# Substitutions in a minibinder against a Streptomyces HEAT repeat protein

The target was a HEAT repeat domain-containing protein from Streptomyces.

Target sequence: MNLALALLAGLNAPNPGDRDVAAEQLGDLLRGPSLTQDETEATVACLLTAAIRDPDDAVRESALNAIGNASERRDLPLPLVAGLAPWLRTMTAPLLEHALGILGSTRDPDAHPMIEPYRQHPTDYVREAAAMALAELPGHNTPAATDHNH

Starting binder sequence: NEETKEKNIILEIIVKNVFEDLGIKFKDFTPEQMVKLSEYLHELKDIEDKEEASEKLEKFLKKLFKEK

The two are predicted to dock like this:
């Protein structure tokens, strides 16, 4: 989608407010049906770079939130988002909540070691995010009523 | 906001046409290449001449894929 490309250019604006608006608008676009799988994955790659490298924490959070929106609509393979893993230990709690959710949404068992340490995080909603993310992965203990949902 | 919308529409047309001419899809980019593209697209927004912007984008993409 050509609109996504224009918004991706906005992720590189010199003003952090403009970068944040672009990330938010990409998140709105990713929530909707307009992007193909290929377009979604290309968009997520750029948002991931912003999430890791942007100096502004609001922009980083908006980028992670946008990737989360994409994961609600499309299956995102772990290799697409695994670049988050080395950065988790330096993230603030709000960023970490989003990142753990993204890793869990891949439903790839290789995400388990990336998420597991955060079950012991000092912040309660980070611990909850880690637990929920692990519950999404294959082979995690689940309530008996839903175990065959994969 | 209308000026930004107009620039975005123009950029979309330029990119669509150049991608079609070169046979390029989003899946052809590595993550690093996609980031470089997004940075370059921001620079293209300031070019008023559509043909100039198209020529620059085409040259950029050919170079990008030569470098890997």
């Amino acid at each position: 989608m050509n609109l996504a490309l224009a918004l991706l250019a906005g992720l590189n604006a010199p003003n952090p407010g403009d970068r944040d608006v672009a990330a938010e608008q990409l998140g709105d676009l990713l929530r909707g049906p307009s992007l193909t799988q290929d377009e979604t994955e290309a968009t997520v790659a750029c948002l991931l770079t912003a999430a890791i490298r942007d100096p502004d924490d609001a922009v980083r959070e908006s980028a992670l939130n946008a990737i989360g929106n994409a994961s609600e609509r499309r299956d995102l393979p772990l290799p697409l988002v695994a670049g988050l893993a080395p950065w988790l230990r330096t993230m603030t709690a709000p960023l970490l909540e989003h990142a753990l959710g993204i890793l869990g949404s891949t439903r790839d068992p290789d995400a388990h070691p990336m998420i597991e340490p955060y079950r012991q995080h000092p912040t309660d909603y980070v611990r909850e995010a880690a637990a929920m993310a692990l519950a999404e992965l294959p082979g995690h203990n689940t309530p008996a009523a839903t175990d065959h949902n994969h | 906001n209308e000026e930004t919308k107009e620039k975005n529409i123009i950029l979309e047309i330029i990119v669509k046409n150049v991608f079609e001419d070169l046979g390029i899809k989003f899946k052809d980019f590595t993550p690093e290449q996609m980031v470089k593209l997004s940075e370059y697209l921001h620079e293209l927004k300031d070019i008023e001449d559509k043909e100039e912007a198209s020529e620059k984008l085409e040259k950029f993409l050919k170079k990008l894929f030569k470098e890997k």

All structures and changes in binding described here came from computation, not from experiment.

## I13L and V15L

The starting binder served as the baseline, the best design so far. In its first helix, I13 had no steady contact with the target, while V15 rested against target L5. Replacing both with leucine left predicted binding unchanged.

L13 stayed clear of the target and L15 still met L5, so the extra bulk found no new partner. Binder M34 and V35 lost their contacts with target C46 and T49. Neither substitution was kept.

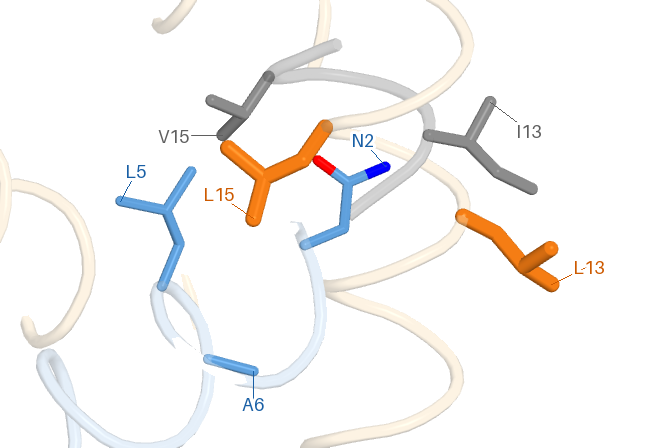
V15L and I13L near target N2, L5 and A6, with old side chains gray, new ones orange and target residues blue. The close-ups each come from a single predicted structure, whose polar contacts are dashed; the text counts only contacts that most of the models share.

## F26L and K27Y

In the loop between the binder's helices, F26 lay against target L5, E39 and A42, and K27 touched target D38. Substituting leucine and tyrosine was predicted to weaken binding.

The model could not place this variant reliably. Losing the aromatic ring or the positive charge beside D38 may have mattered, but the effects could not be separated. The baseline stood.

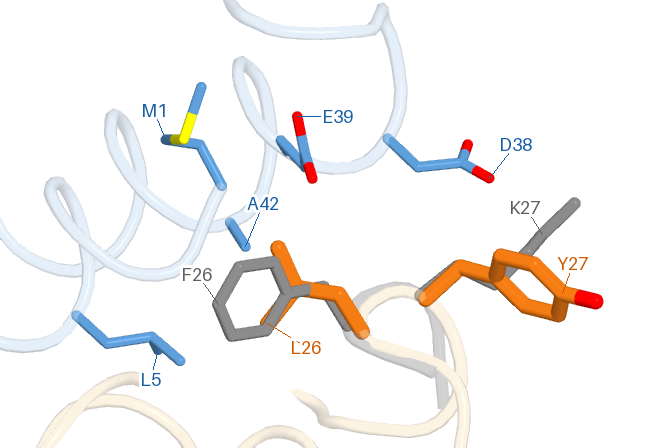
F26L and K27Y, laid onto the earlier design's pose, near target L5, D38, E39 and A42.

## K27N and S38Y

Binder K27 bordered target D38, while S38, in the binder's second helix, touched target L8 and hydrogen-bonded to target N12. With asparagine at 27 and tyrosine at 38, predicted binding was reduced.

No dependable pose emerged, and the variant was dropped. Tyrosine may have been too large for the serine's site, though the loop substitution could also have contributed.

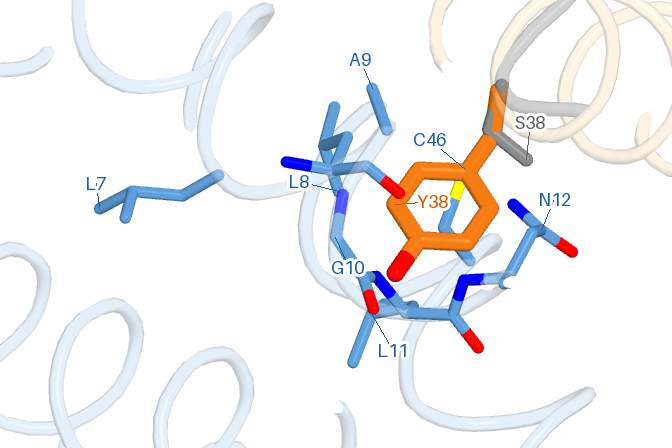
S38Y, laid onto the earlier design's pose, near target L8, N12 and C46.

## M34F and S38D

These substitutions replaced binder M34, which contacted target A42 and C46, and S38, the partner of target L8 and N12. The variant was less likely to bind, by the model.

Its position on the target was uncertain. A rigid ring may have fitted less well than flexible methionine, or a charge may have been costly beside L8. Both were discarded.

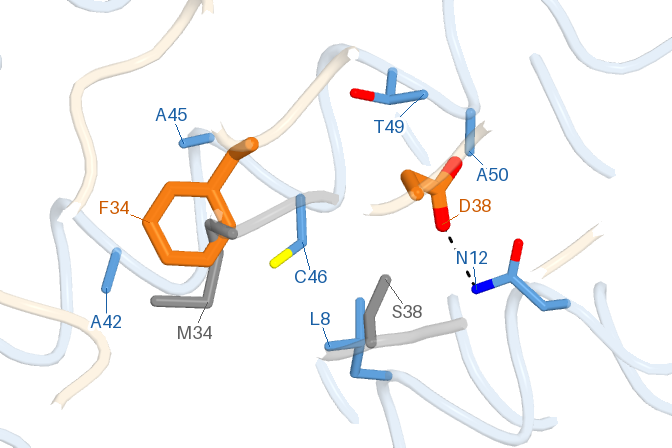
M34F and S38D near target L8, N12, A42 and C46.

## I13E

Binder I13, which had no lasting contact with the target, became glutamate. Predicted binding was unchanged.

E13 made no steady contact either, which probably explained why the position tolerated a charge. The baseline stayed as it was.

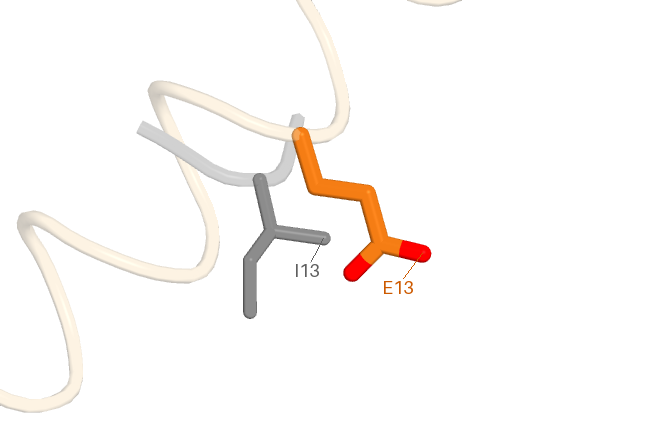
I13E, with no target residue close enough to be drawn.

## I13E and F26Y

Here I13E, away from the contact surface, was paired with tyrosine in place of binder F26, the ring against target L5, E39 and A42. The pair was predicted to improve binding.

Y26 kept L5 and E39 and reached target M1, though it no longer touched A42. Since I13E alone had been neutral, F26Y was the likelier cause. Tyrosine's ring and hydroxyl may have suited this partly hydrophobic, partly acidic patch, although no new hydrogen bond appeared. This variant became the baseline.

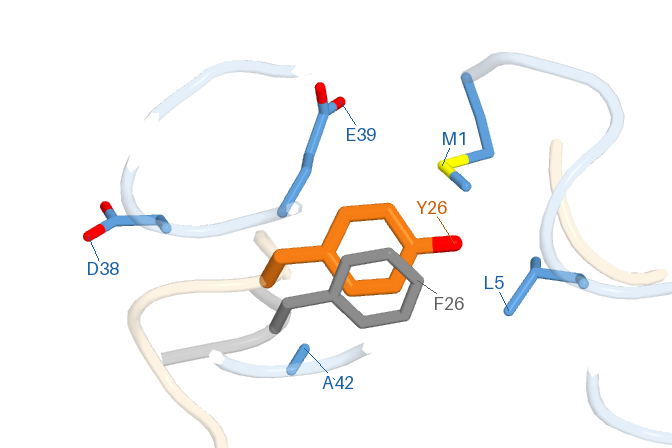
F26Y near target M1, L5, E39 and A42.

## H42W

Binder H42, in the second helix, touched target A9, N12 and A13 and hydrogen-bonded to the N12 backbone. With tryptophan there, predicted binding was greatly improved.

W42 gave up that bond but kept the same neighbors and extended over target G10 and P14. Binder S38 also regained a hydrogen bond to N12, while binder E12 lost contact with target A6. Alanine, glycine and proline offer an open, largely nonpolar surface, which the broad indole ring probably covered better. H42W was carried forward.

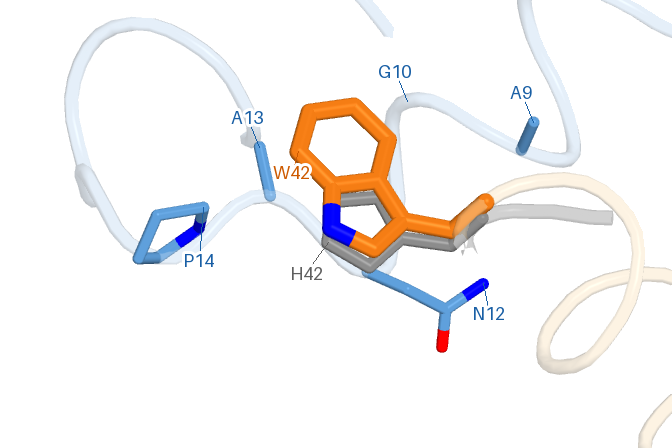
H42W near target A9, G10, N12, A13 and P14.

## D21E

Binder D21, late in the first helix, had no consistent partner on the target. Lengthening it to glutamate made no appreciable difference to predicted binding.

E21 retained the charge and still did not reach the target. It was not adopted.

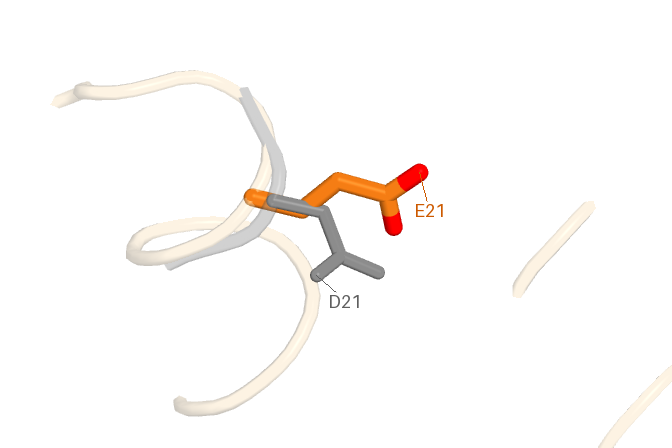
D21E, with no target residue near enough to be shown.

## E12A and S38G

Binder E12 leaned on target L5 and hydrogen-bonded to its backbone, while S38 engaged target L8 and N12. Trimming them to alanine and glycine was predicted to impair binding severely.

The model found no reliable pose. Both side chains had supplied hydrogen bonds, and glycine also tends to destabilize helices, so either substitution could have been responsible. The baseline was retained.

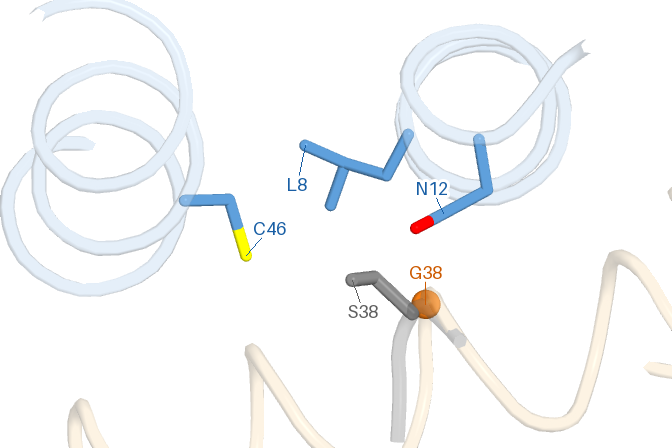
S38G near target L8, N12 and C46.

## M34V

Binder M34, spanning target A42 and C46, was replaced by valine. Predicted binding was sharply reduced.

V34 touched A42 but not C46, and a renewed contact between binder E12 and target A6 did not compensate. The short, branched side chain apparently lacked methionine's reach, and it is also less suited to a helix. Methionine stayed.

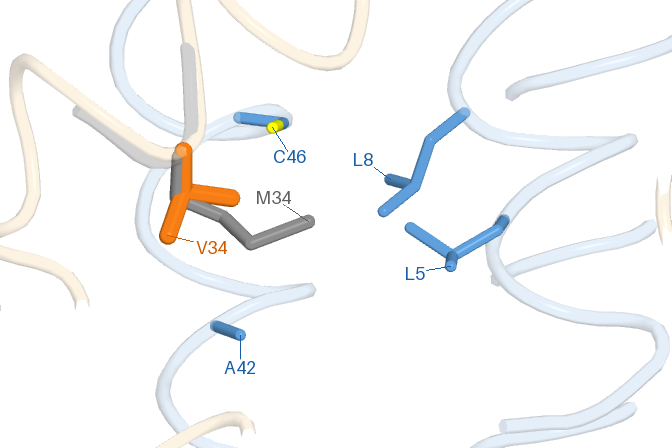
M34V near target L5, L8, A42 and C46.

## E12Q and K16E

In the binder's first helix, E12 bonded to the backbone of target L5 and K16 only grazed target M1. Changing them to glutamine and glutamate was predicted to strengthen binding.

Q12 touched M1 and L5 and hydrogen-bonded to the backbone of target L3 and L5. E16 remained at the fringe of M1, and binder L41 gained contact with target A9. Glutamine's amide can both donate and accept hydrogen bonds, which plausibly suited the exposed backbone, but neither substitution was tested alone. Both entered the baseline.

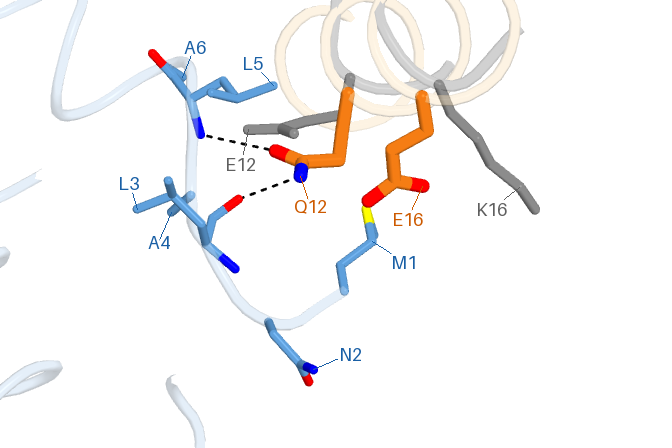
E12Q and K16E near target M1, N2, L3 and L5.

## V15A

Binder V15, which sat against target L5, was shortened to alanine. This variant was more likely to bind, by the model.

A15 scarcely reached L5, but binder Q12 gained contact with target N2 and L3 and exchanged its backbone hydrogen bond at L3 for one at N2. Binder Y26 and K27 lost contact with target L3 and D38, respectively. Alanine may have let the target's N-terminus settle differently, or stabilized the helix. Because leucine had been tolerated earlier, simple crowding was an incomplete explanation. V15A was kept.

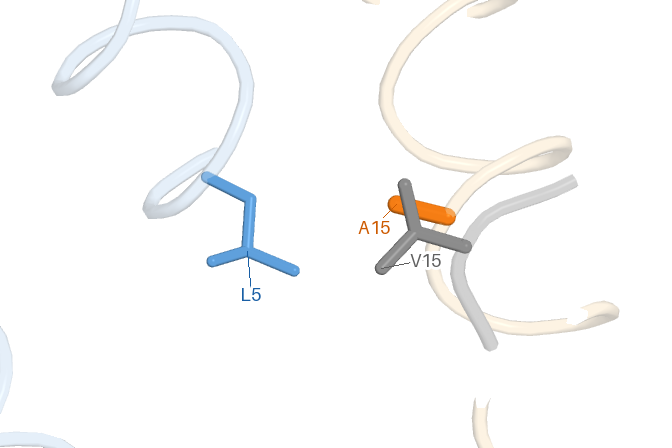
V15A beside target L5.

## Y26F and W42Y

Binder Y26 now touched target L5, D38, E39 and A42, while W42 covered target A9, G10, N12, A13 and P14. With phenylalanine at 26 and tyrosine at 42, predicted binding was unchanged.

F26 kept the same partners, and Y42 lost only G10. Other aromatic rings thus seemed workable, and the hydroxyl at 26 did not appear essential in this setting, although opposing effects could have canceled. The baseline remained.

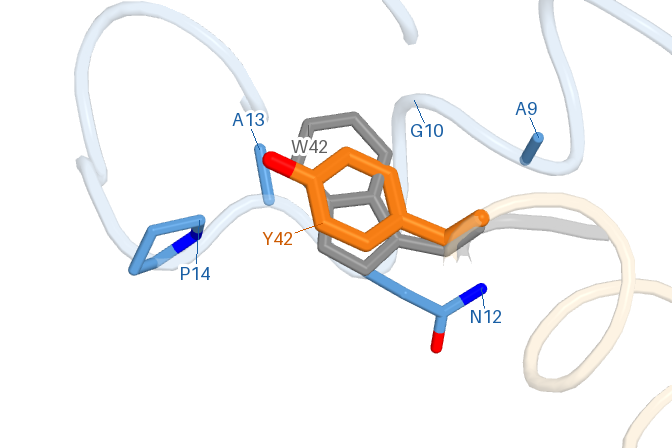
W42Y near target A9, G10, N12, A13 and P14.

## P31Y

Binder P31, near the start of the second helix, just brushed target A45. Tyrosine in its place left predicted binding about the same.

Y31 hydrogen-bonded to target E41 and lay against target A45 and L80. The contacts did not explain why this added surface brought no gain. Proline was retained.

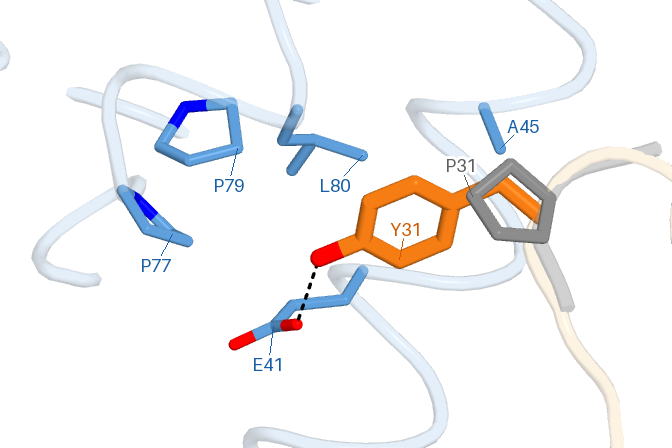
P31Y near target E41, A45 and L80.

## Q12N and W42G

Binder Q12 nestled against the target's N-terminus, bonding to the backbone of N2, A4, L5 and A6, and W42 covered the patch around target A13. Substituting asparagine and glycine was predicted to weaken binding greatly.

N12 of the binder kept only target L5 and A6 as partners, and G42 barely reached target A9. Binder E13 and E16 lost target M1, although binder L41 gained A9. The shorter amide and the missing ring could each have contributed, and the variant was set aside.

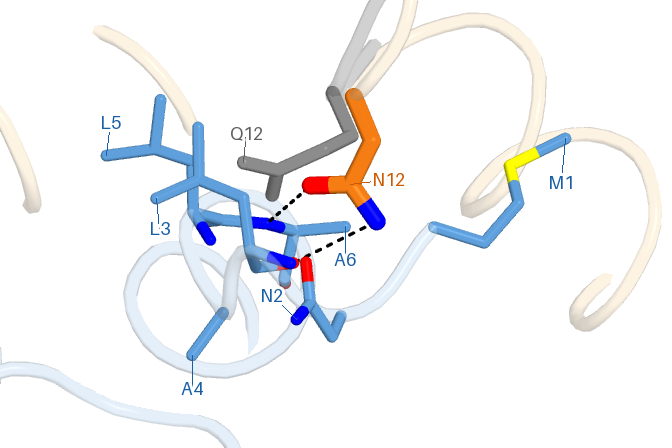
Q12N near target N2, A4, L5 and A6.

## P31V and S38N

Binder P31, at the edge of target A45, became valine, and S38, against target L8 and N12, became asparagine. By the model, the variant was far less likely to bind.

The binder shifted on the target. V31 met target E41 and A42, while N38 still hydrogen-bonded to N12 but touched target C46 instead of L8. Binder N8 and L11 lost target A6, which binder Q12 and E16 now touched. The larger residue at 38 may have displaced the helix, though P31V could not be excluded. Neither was kept.

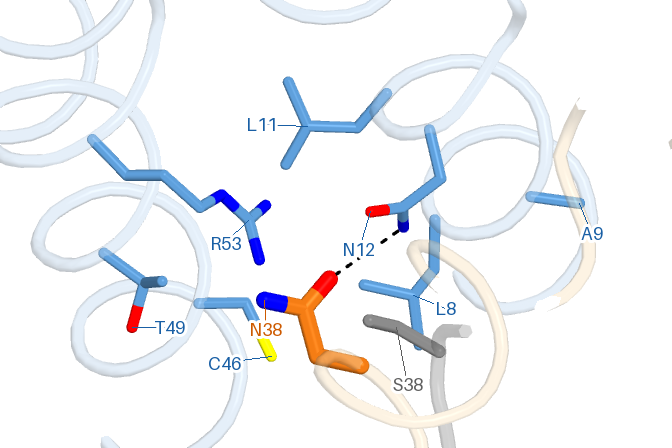
S38N near target L8, N12 and C46.

## What the predictions favored

The best design carried E12Q, I13E, V15A, K16E, F26Y and H42W. Its modelled interface was confident, and its predicted binding was greatly improved over the start.

Final binder sequence: NEETKEKNIILQEIAENVFEDLGIKYKDFTPEQMVKLSEYLWELKDIEDKEEASEKLEKFLKKLFKEK

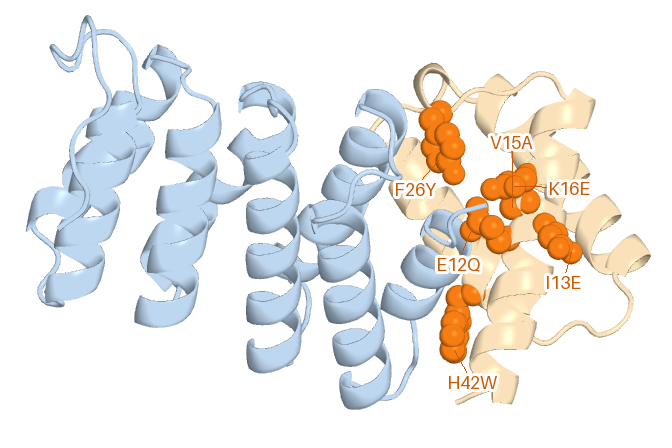
The final complex, with the target pale blue, the binder pale orange and the substituted side chains as orange spheres.

The predictions favored a broad aromatic residue at binder position 42, over target A9, G10, A13 and P14, with tryptophan giving the clearest gain. They also favored an aromatic ring at 26 and a long, flexible methionine at 34, bridging target A42 and C46. At the target's N-terminus, the preferred arrangement was glutamine at 12, bonding to the backbone, with alanine at 15. Binder L11, F19 and L41 supplied hydrophobic contact with target L5 or A6, but were never varied.

Serine at 38 appeared worth preserving for its small size and hydrogen bonds to target N12. Every variant that replaced it had reduced predicted binding, although each also carried another substitution. Changes at 13 and 21, and tyrosine at 31, offered little on their own. The predictions argued against valine at 34, and against variants that shortened the side chain at 12 or removed the ring at 26 or 42.